The target is a DUF3006 domain-containing protein from Coriobacteriales, possibly a single domain of it.

Target sequence: MRGIVDRIEEGYAVVEHDDLTFSDIPLRELSPEIAQGDCIHLVDGRWTIDRNRTESRKRHITEKMRQLFRES

Starting nanobody, numbered sequentially along the chain: QVKLEESGGGSVQAGGSLRLSCAASGHASGLLVMGWFRQVPGKEREGVARIGIVDGDTWYADSVRDRFTISQDNAKNTVYLQMNSLKLEDTAIYYCTLFAISLVTGEVTAIVWGQGTQVTVSS

A model of the two together, with the target as the first chain:
């Protein structure tokens, strides 16, 4: 199971999954550095940050914003 | 849906300062980026500055770098553009914008524009 952190609330993260459903995951079950946009996947019953996927998506979004603002 | 309320525009002499404000109301999912574009009549809109709402990452157009500062107040869902050392060429209509980007697809899912705020710099 995979998901992307949509936002951090008090005590939990709201996570959107690939099937477009949402879950509230308690922060105690996530890495303490968890943040919006982190890609996570379930490994042996534990939520783990997929750092390569997270960075790849961050770069894609940054390039999109560069295009929209006509950054050089 | 998200709505943007802009304020803070007006007239000022060259070398002066203005502070624009943009308050967002409503909710959107995804990565949110807020900022300003400006438009001189007869020309295309150009990006001025932007800030990522959660990560605080900023960007400035070269023409305003070192003179303008974008910032946010998360408690008020408001972003600010502090405009210092204003020049005649800064005269334009300034539009607050919000971009929502799907964290799943990486595509822009919403673009919201403010009503536009006139900034006039005179000598």
């Amino acid at each position: 199971m995979r998901g992307i952190v949509d936002r951090i609330e008090e005590g939990y993260a709201v996570v959107e999954h690939d099937d477009l459903t949402f879950s509230d995951i308690p922060l105690r079950e996530l890495s303490p550095e968890i943040a919006q946009g982190d890609c996570i996947h379930l490994v042996d019953g534990r939520w783990t940050i997929d750092r390569n996927r997270t960075e790849s998506r961050k770069r894609h979004i940054t390039e999109k914003m560069r295009q929209l603002f006509r950054e050089s | 849906q998200v709505k943007l309320e802009e304020s803070g525009g007006g007239s000022v002499q060259a070398g002066g300062s203005l502070r624009l404000s943009c308050a967002a109301s409503g909710h959107a999912s995804g990565l949110l980026v807020m900022g300003w574009f400006r438009q001189v009549p007869g020309k295309e809109r150009e990006g001025v500055a932007r800030i990522g709402i959660v990560d605080g990452d900023t960007w400035y157009a070269d023409s305003v770098r070192d003179r303008f500062t974008i910032s946010q107040d998360n408690a008020k869902n408001t972003v600010y553009l502090q405009m210092n050392s204003l020049k005649l060429e800064d005269t334009a209509i300034y539009y607050c914008t919000l971009f929502a980007i799907s964290l799943v697809t990486g595509e822009v899912t919403a673009i919201v524009w403010g009503q536009g705020t006139q900034v006039t710099v005179s000598s």

All structures and binding outcomes here are computed predictions, and none has been measured.

## Round 1: positions 99 and 106

The starting design, which is the first reference, receives p.Phe99Trp + p.Gly106Phe in CDR3. Phe99 rests against the target's helical Met65, Leu68 and Phe69, while Gly106 only grazes Arg57, His60, Ile61 and Lys64. The pair is predicted to be tolerated, without gain, and is not kept. Trp99 holds Leu68 and Phe69 but loses Met65, and Phe106 covers Arg57, His60 and Ile61. Gains and losses may cancel.

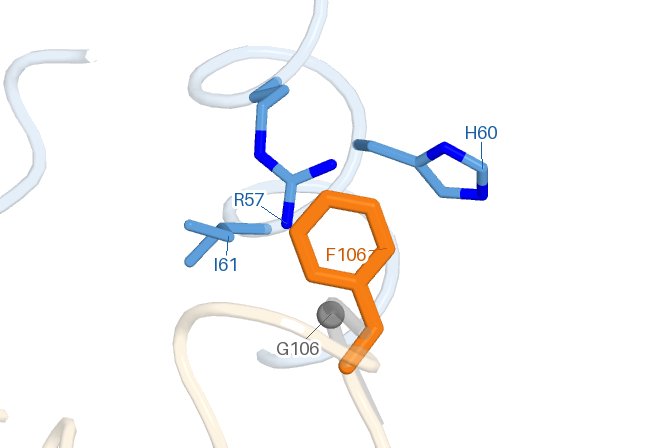
The p.Gly106Phe swap beside target Arg57, His60 and Ile61, with the old side chain gray, the new one orange and target residues blue. The close-ups each come from a single predicted structure, whose polar contacts are dashed; the text counts only contacts that most of the models share.

## Round 2: positions 31 and 50

The swaps p.Leu31Ile + p.Arg50His alter CDR1 and CDR2. Leu31 brushes the target's Gln36 and Ile61, and Arg50 lies against its Met65 and Phe69. The predicted effect is neutral, so the reference stands. Ile31 settles onto Ile61 and His50 retains only Phe69, possibly an even trade of nonpolar contact.

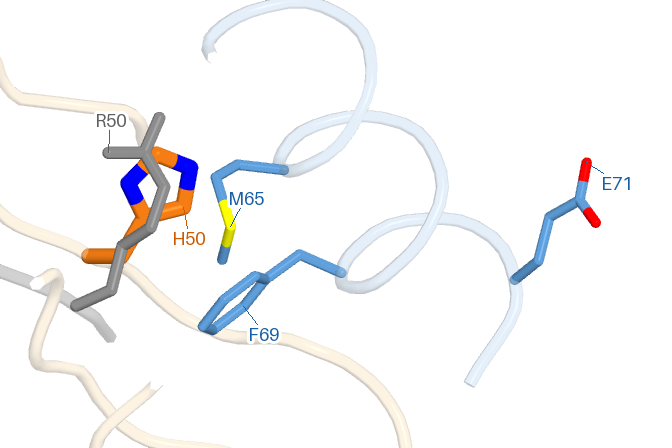
The p.Arg50His swap with target Met65, Phe69 and Glu71.

## Round 3: positions 52 and 104

In p.Gly52Glu + p.Val104Leu, the CDR2 glycine has no stable contact, while CDR3 Val104 touches the target's Glu16 and forms a backbone hydrogen bond with Arg57. The variant is expected to be a stronger binder and becomes the reference.

Glu52 reaches the target's Met65. Leu104 keeps the valine's contacts and adds Ile4 and Asp18, and binder Val108 now meets target Leu68. Both longer side chains plausibly fill empty space, but their contributions cannot be separated.

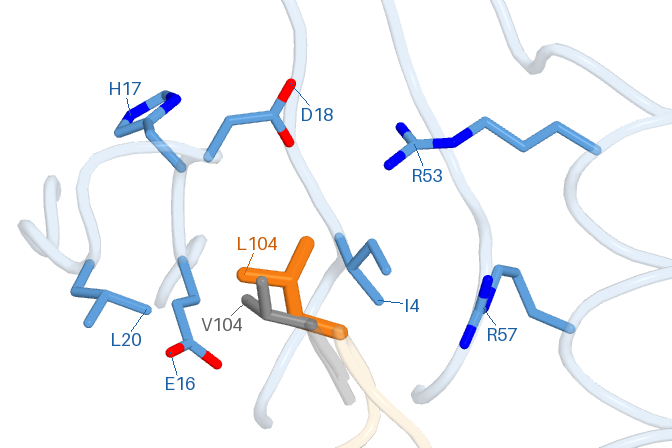
The p.Val104Leu swap among target Ile4, Glu16, Asp18 and Arg57.

## Round 4: position 50

With p.Arg50Tyr, an aromatic ring replaces the arginine lying on the target's Met65 and Phe69. The design ranks level with the reference and is set aside. Tyr50 preserves both contacts, although binder Leu104 loses target Asp18. A positive charge therefore seems dispensable here.

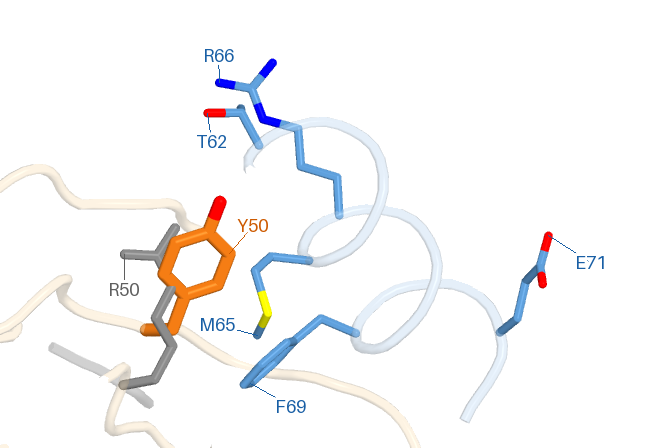
The p.Arg50Tyr swap near target Met65, Phe69 and Glu71.

## Round 5: positions 50 and 54

Both swaps in p.Arg50Ile + p.Val54Ser fall in CDR2, where Arg50 contacts the target's Met65 and Phe69 and Val54 contacts its Gln36. The predicted effect is negative, and the pair is dropped. The complex is too uncertain for contacts to be read, so either smaller side chain could be responsible.

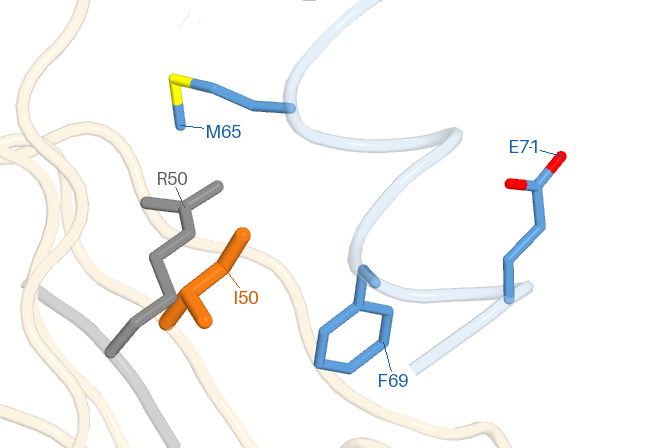
The p.Arg50Ile swap with target Met65, Phe69 and Glu71.

## Round 6: position 104

The swap p.Leu104Arg puts a charge where leucine meets the target's Ile4, Glu16 and Asp18. Predicted binding is essentially unchanged, and leucine stays. Arg104 keeps Ile4 and the backbone bond to Arg57, reaches Leu20 and forms a salt bridge with Glu16. That charge pair may just compensate for the leucine's lost packing.

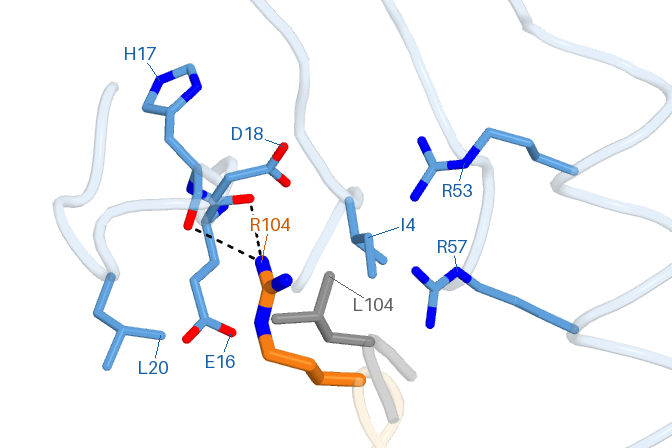
The p.Leu104Arg swap among target Ile4, Glu16, Leu20 and Arg57.

## Round 7: positions 103 and 106

Next comes p.Leu103Val + p.Gly106Ser. Leu103 sits against the target's Asp6, Gln36 and Gly37, and Gly106 skims its helix from Arg57 to Lys64. The variant ranks lower and is discarded. No reliable binding arrangement emerges. Since the much larger phenylalanine was accommodated at 106, shortening Leu103 is the likelier cause, though this is not isolated.

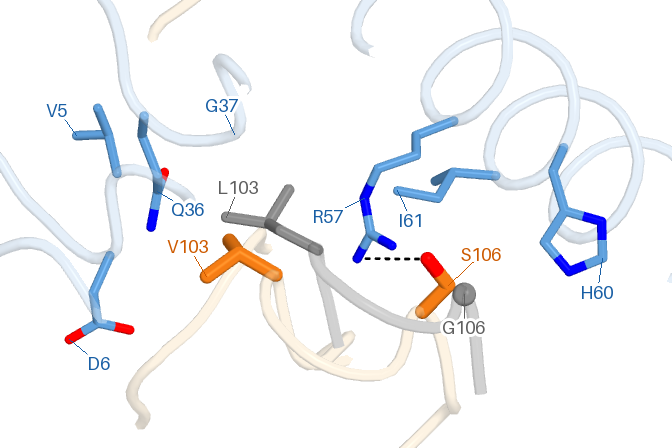
The p.Leu103Val + p.Gly106Ser swaps near target Asp6, Gln36, Gly37, Arg57, His60 and Ile61.

## Round 8: position 50

In p.Arg50Met, a flexible, uncharged chain takes over from the arginine on the target's Met65 and Phe69. The modelled interaction gets weaker, so arginine remains. Met50 touches only Phe69, binder Phe37 and Phe99 both lose that ring, and binder Leu104 loses Asp18. Position 50 may help organize the cluster around target Phe69.

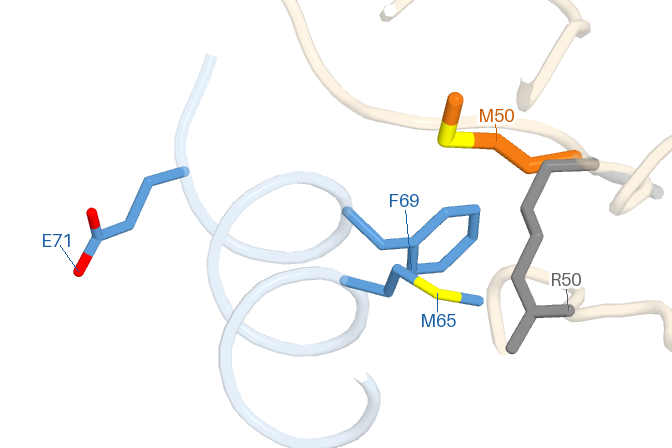
The p.Arg50Met swap beside target Met65, Phe69 and Glu71.

## Round 9: positions 103 and 104

The swaps p.Leu103Met + p.Leu104Asp replace adjacent leucines, the first touching the target's Asp6, Gln36 and Gly37, the second its Ile4, Glu16 and Asp18. This design is expected to be a weaker binder and is not retained.

Met103 contacts Ile4 and Asp6, while Asp104 hardly reaches Ile4. Binder Gly30 loses its backbone bond to Asp6, and binder Val108 leaves Leu68. Repulsion of Asp104 by the target's Glu16 and Asp18 is plausible, but the methionine may contribute too.

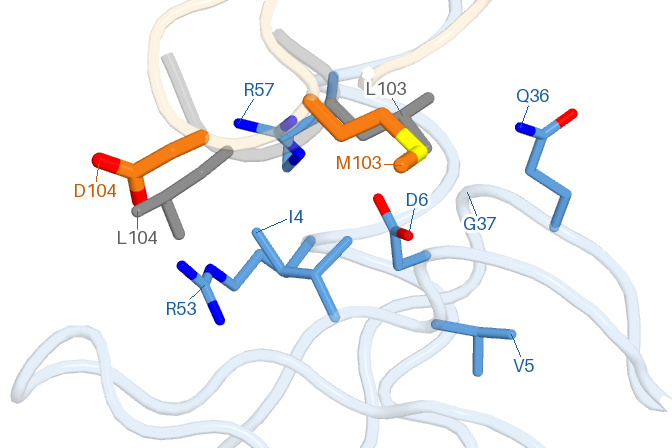
The p.Leu103Met + p.Leu104Asp swaps with target Ile4, Asp6, Gln36 and Gly37.

## Round 10: position 50

The swap p.Arg50Ser shortens the side chain that spans the target's Met65 and Phe69. It is predicted to be damaging, and the reference holds. Ser50 keeps only Phe69, and a new backbone bond from binder Gly106 to target Lys64 does not compensate. Histidine also lost Met65, in a neutral pair, so the feature shared by the accepted residues may be a flat group beside Phe69.

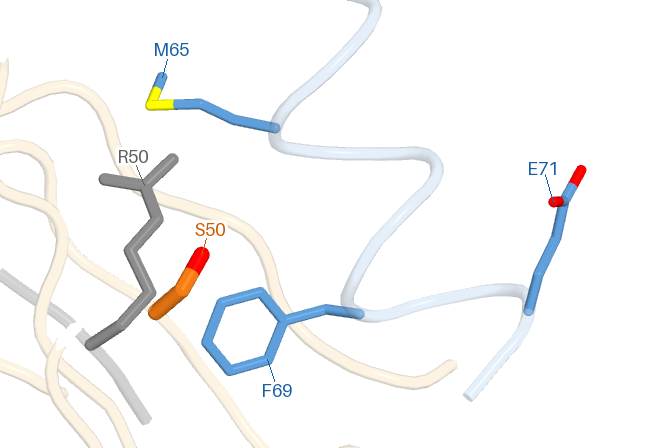
The p.Arg50Ser swap near target Met65, Phe69 and Glu71.

## Round 11: position 106

With p.Gly106Glu, an acid replaces the glycine that skims the target's Arg57, His60, Ile61 and Lys64. The modelled interaction is about as strong as before, and glycine stays. Glu106 touches Ile61, forms a salt bridge with Arg57 and hydrogen-bonds to His60. These bonds may only repay the cost of removing water from the charged groups.

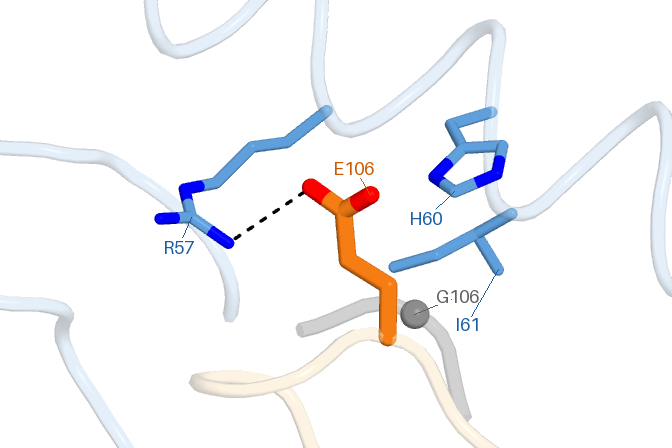
The p.Gly106Glu swap with target Arg57, His60 and Ile61.

## Round 12: position 99

The swap p.Phe99Gly removes the ring resting on the target's Leu68 and Phe69. The predicted effect is strongly negative, and Phe99 is retained. The model cannot place the binder with confidence, consistent with the loss of a central hydrophobic anchor.

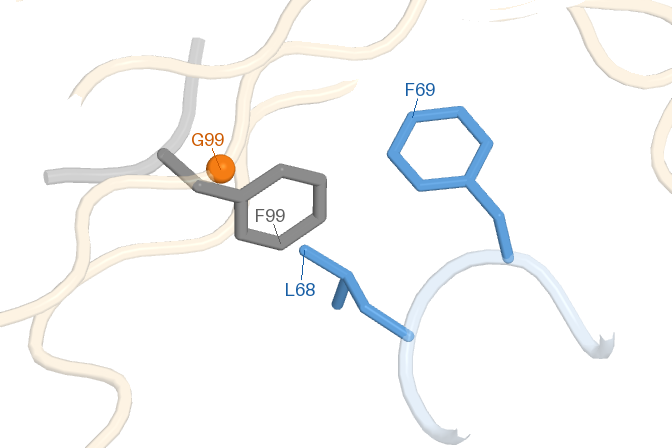
The p.Phe99Gly swap beside target Leu68 and Phe69.

## Round 13: positions 59 and 99

Two aromatics change in p.Trp59His + p.Phe99Tyr. CDR2 Trp59 contacts the target's Phe69, and Phe99 contacts both Leu68 and Phe69. The design ranks below the reference and is dropped. Tyr99 maintains both contacts, whereas His59 leaves Phe69 and only grazes Glu71. This points toward the lost tryptophan, although a cost from the tyrosine hydroxyl cannot be excluded.

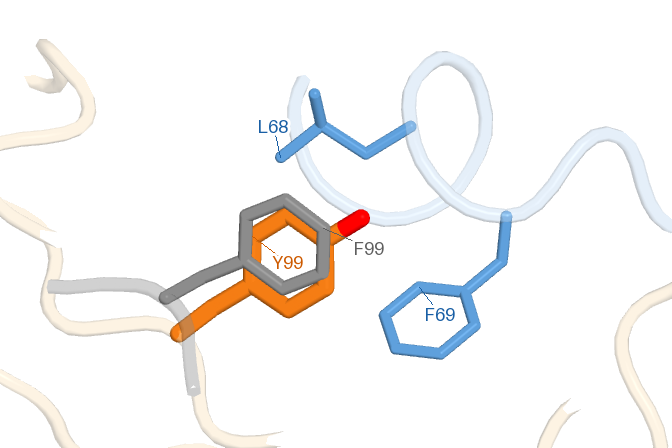
The p.Phe99Tyr swap beside target Leu68 and Phe69.

## Round 14: position 102

The swap p.Ser102Arg lengthens a CDR3 residue that makes only faint contact with the target's Ile61. The modelled interaction gets much stronger, and this design becomes the reference. Arg102 forms a salt bridge with Glu16 on a target strand. Unlike arginine at 104, it supplies this charge pair without sacrificing a well-placed leucine, which probably explains the difference.

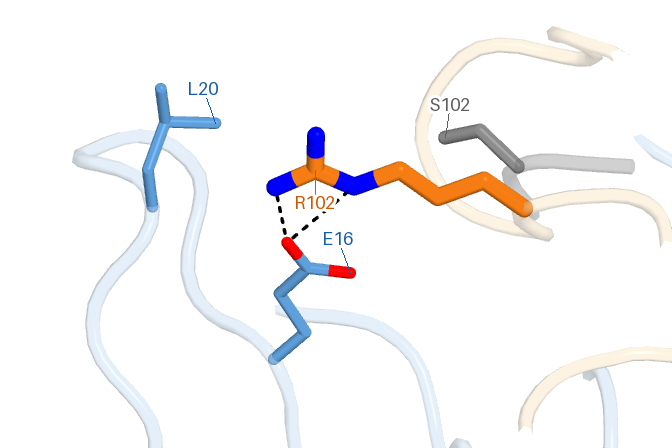
The p.Ser102Arg swap with target Glu16 and Leu20.

## Round 15: position 103

In p.Leu103Phe, a ring replaces the leucine nestled against the target's Ile4, Asp6, Gln36 and Gly37. The variant is expected to be a much weaker binder and is discarded. Phe103 trades Asp6 for Ile61, and binder Val33 gains target Phe69. The contacts alone do not explain so large a drop, but the site may fit leucine's shape closely.

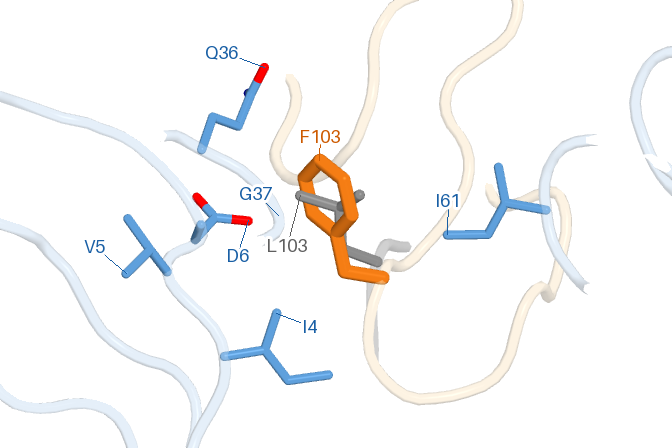
The p.Leu103Phe swap among target Ile4, Asp6, Gln36, Gly37 and Ile61.

## Round 16: positions 104 and 108

The pair p.Leu104Arg + p.Val108Met alters CDR3 where Leu104 meets the target's Ile4, Glu16 and Asp18 and Val108 meets its Lys64 and Leu68. It ranks far lower, leaving the reference in place.

Arg104 loses Asp18 and forms a salt bridge with Glu16, while Met108 retains only Leu68. Arg104 was tolerated alongside Ser102, so it may now compete with Arg102 for the same glutamate. The methionine could equally be responsible.

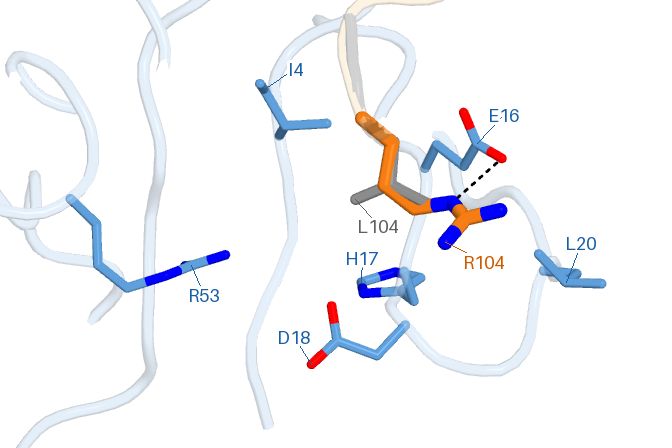
The p.Leu104Arg swap among target Ile4, Glu16 and Asp18.

## Round 17: position 106

With p.Gly106Leu, a hydrophobic side chain replaces the glycine lightly touching the target's His60, Ile61 and Lys64. The swap is predicted to be tolerated but brings no advantage and is not adopted. Leu106 lies against His60 and Ile61, while neighboring contacts rearrange, with binder Val108 losing Lys64. As with phenylalanine and glutamate, extra contact here seems to count for little.

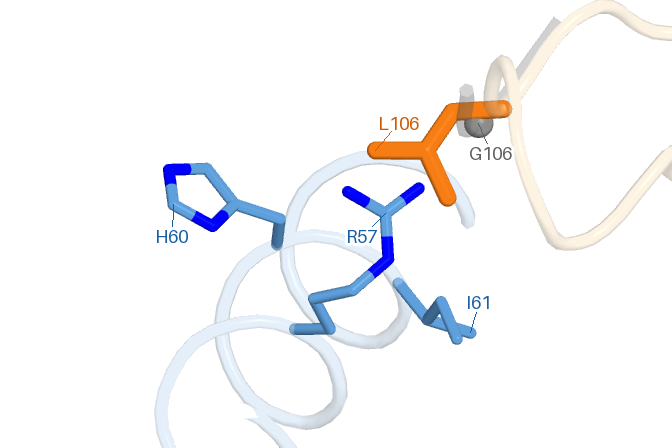
The p.Gly106Leu swap with target Arg57, His60 and Ile61.

## Round 18: position 102

The swap p.Arg102Leu substitutes a nonpolar residue for the arginine paired with the target's Glu16. It is predicted to be severely damaging, so arginine stays. Leu102 makes only glancing contact with Glu16 and Ile61, and binder Leu103 loses Asp6 and Gly37. Together with the serine comparison, this suggests that position 102 needs charge and reach more than bulk.

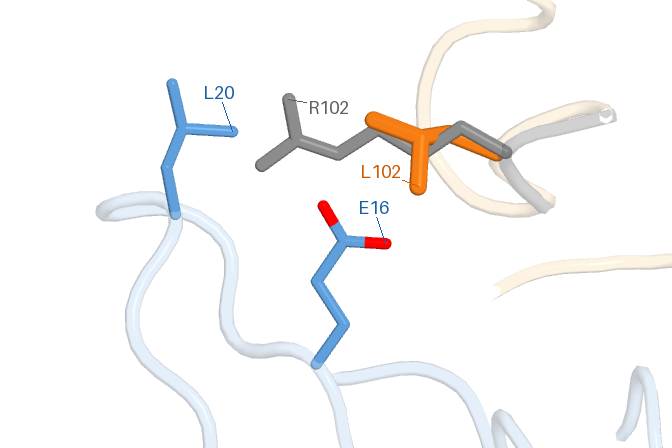
The p.Arg102Leu swap with target Glu16 and Leu20.

## Final design and target preferences

The best design comes from round 14 and carries p.Gly52Glu + p.Ser102Arg + p.Val104Leu. It is expected to be a much stronger binder than the starting nanobody, with moderate confidence in the modelled interface.

Final sequence: QVKLEESGGGSVQAGGSLRLSCAASGHASGLLVMGWFRQVPGKEREGVARIEIVDGDTWYADSVRDRFTISQDNAKNTVYLQMNSLKLEDTAIYYCTLFAIRLLTGEVTAIVWGQGTQVTVSS

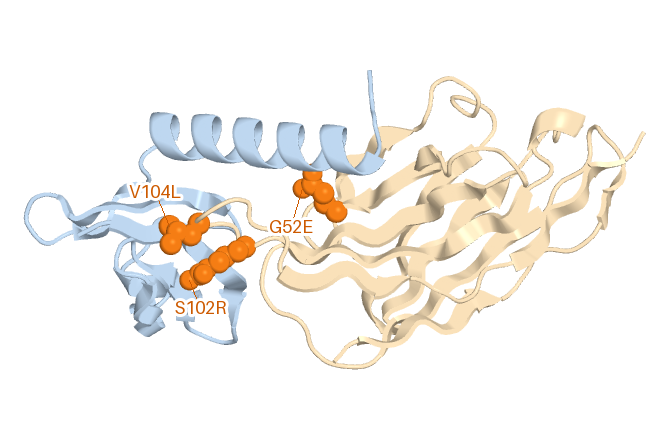
The final complex, with the target pale blue, the binder pale orange and side chains that differ from the start as orange spheres.

The predictions favor a binder that engages two regions of the target. At the hydrophobic helix bearing Met65, Leu68 and Phe69, they favor an aromatic at binder position 99, tryptophan at 59 and arginine or tyrosine at 50. Binder Glu52 adds contact with Met65, and Val108 with Leu68. At the acidic region around the target's Ile4, Asp6, Glu16 and Asp18, they favor binder Arg102 paired with Glu16, followed by leucines at 103 and 104.

The predictions disfavor removing the ring at 99, methionine or serine at 50, phenylalanine at 103 and loss of the arginine at 102. Paired swaps also caution against an acid at 104, or a second arginine there beside Arg102. Position 106 accepts varied side chains, but none tested gives a predicted gain.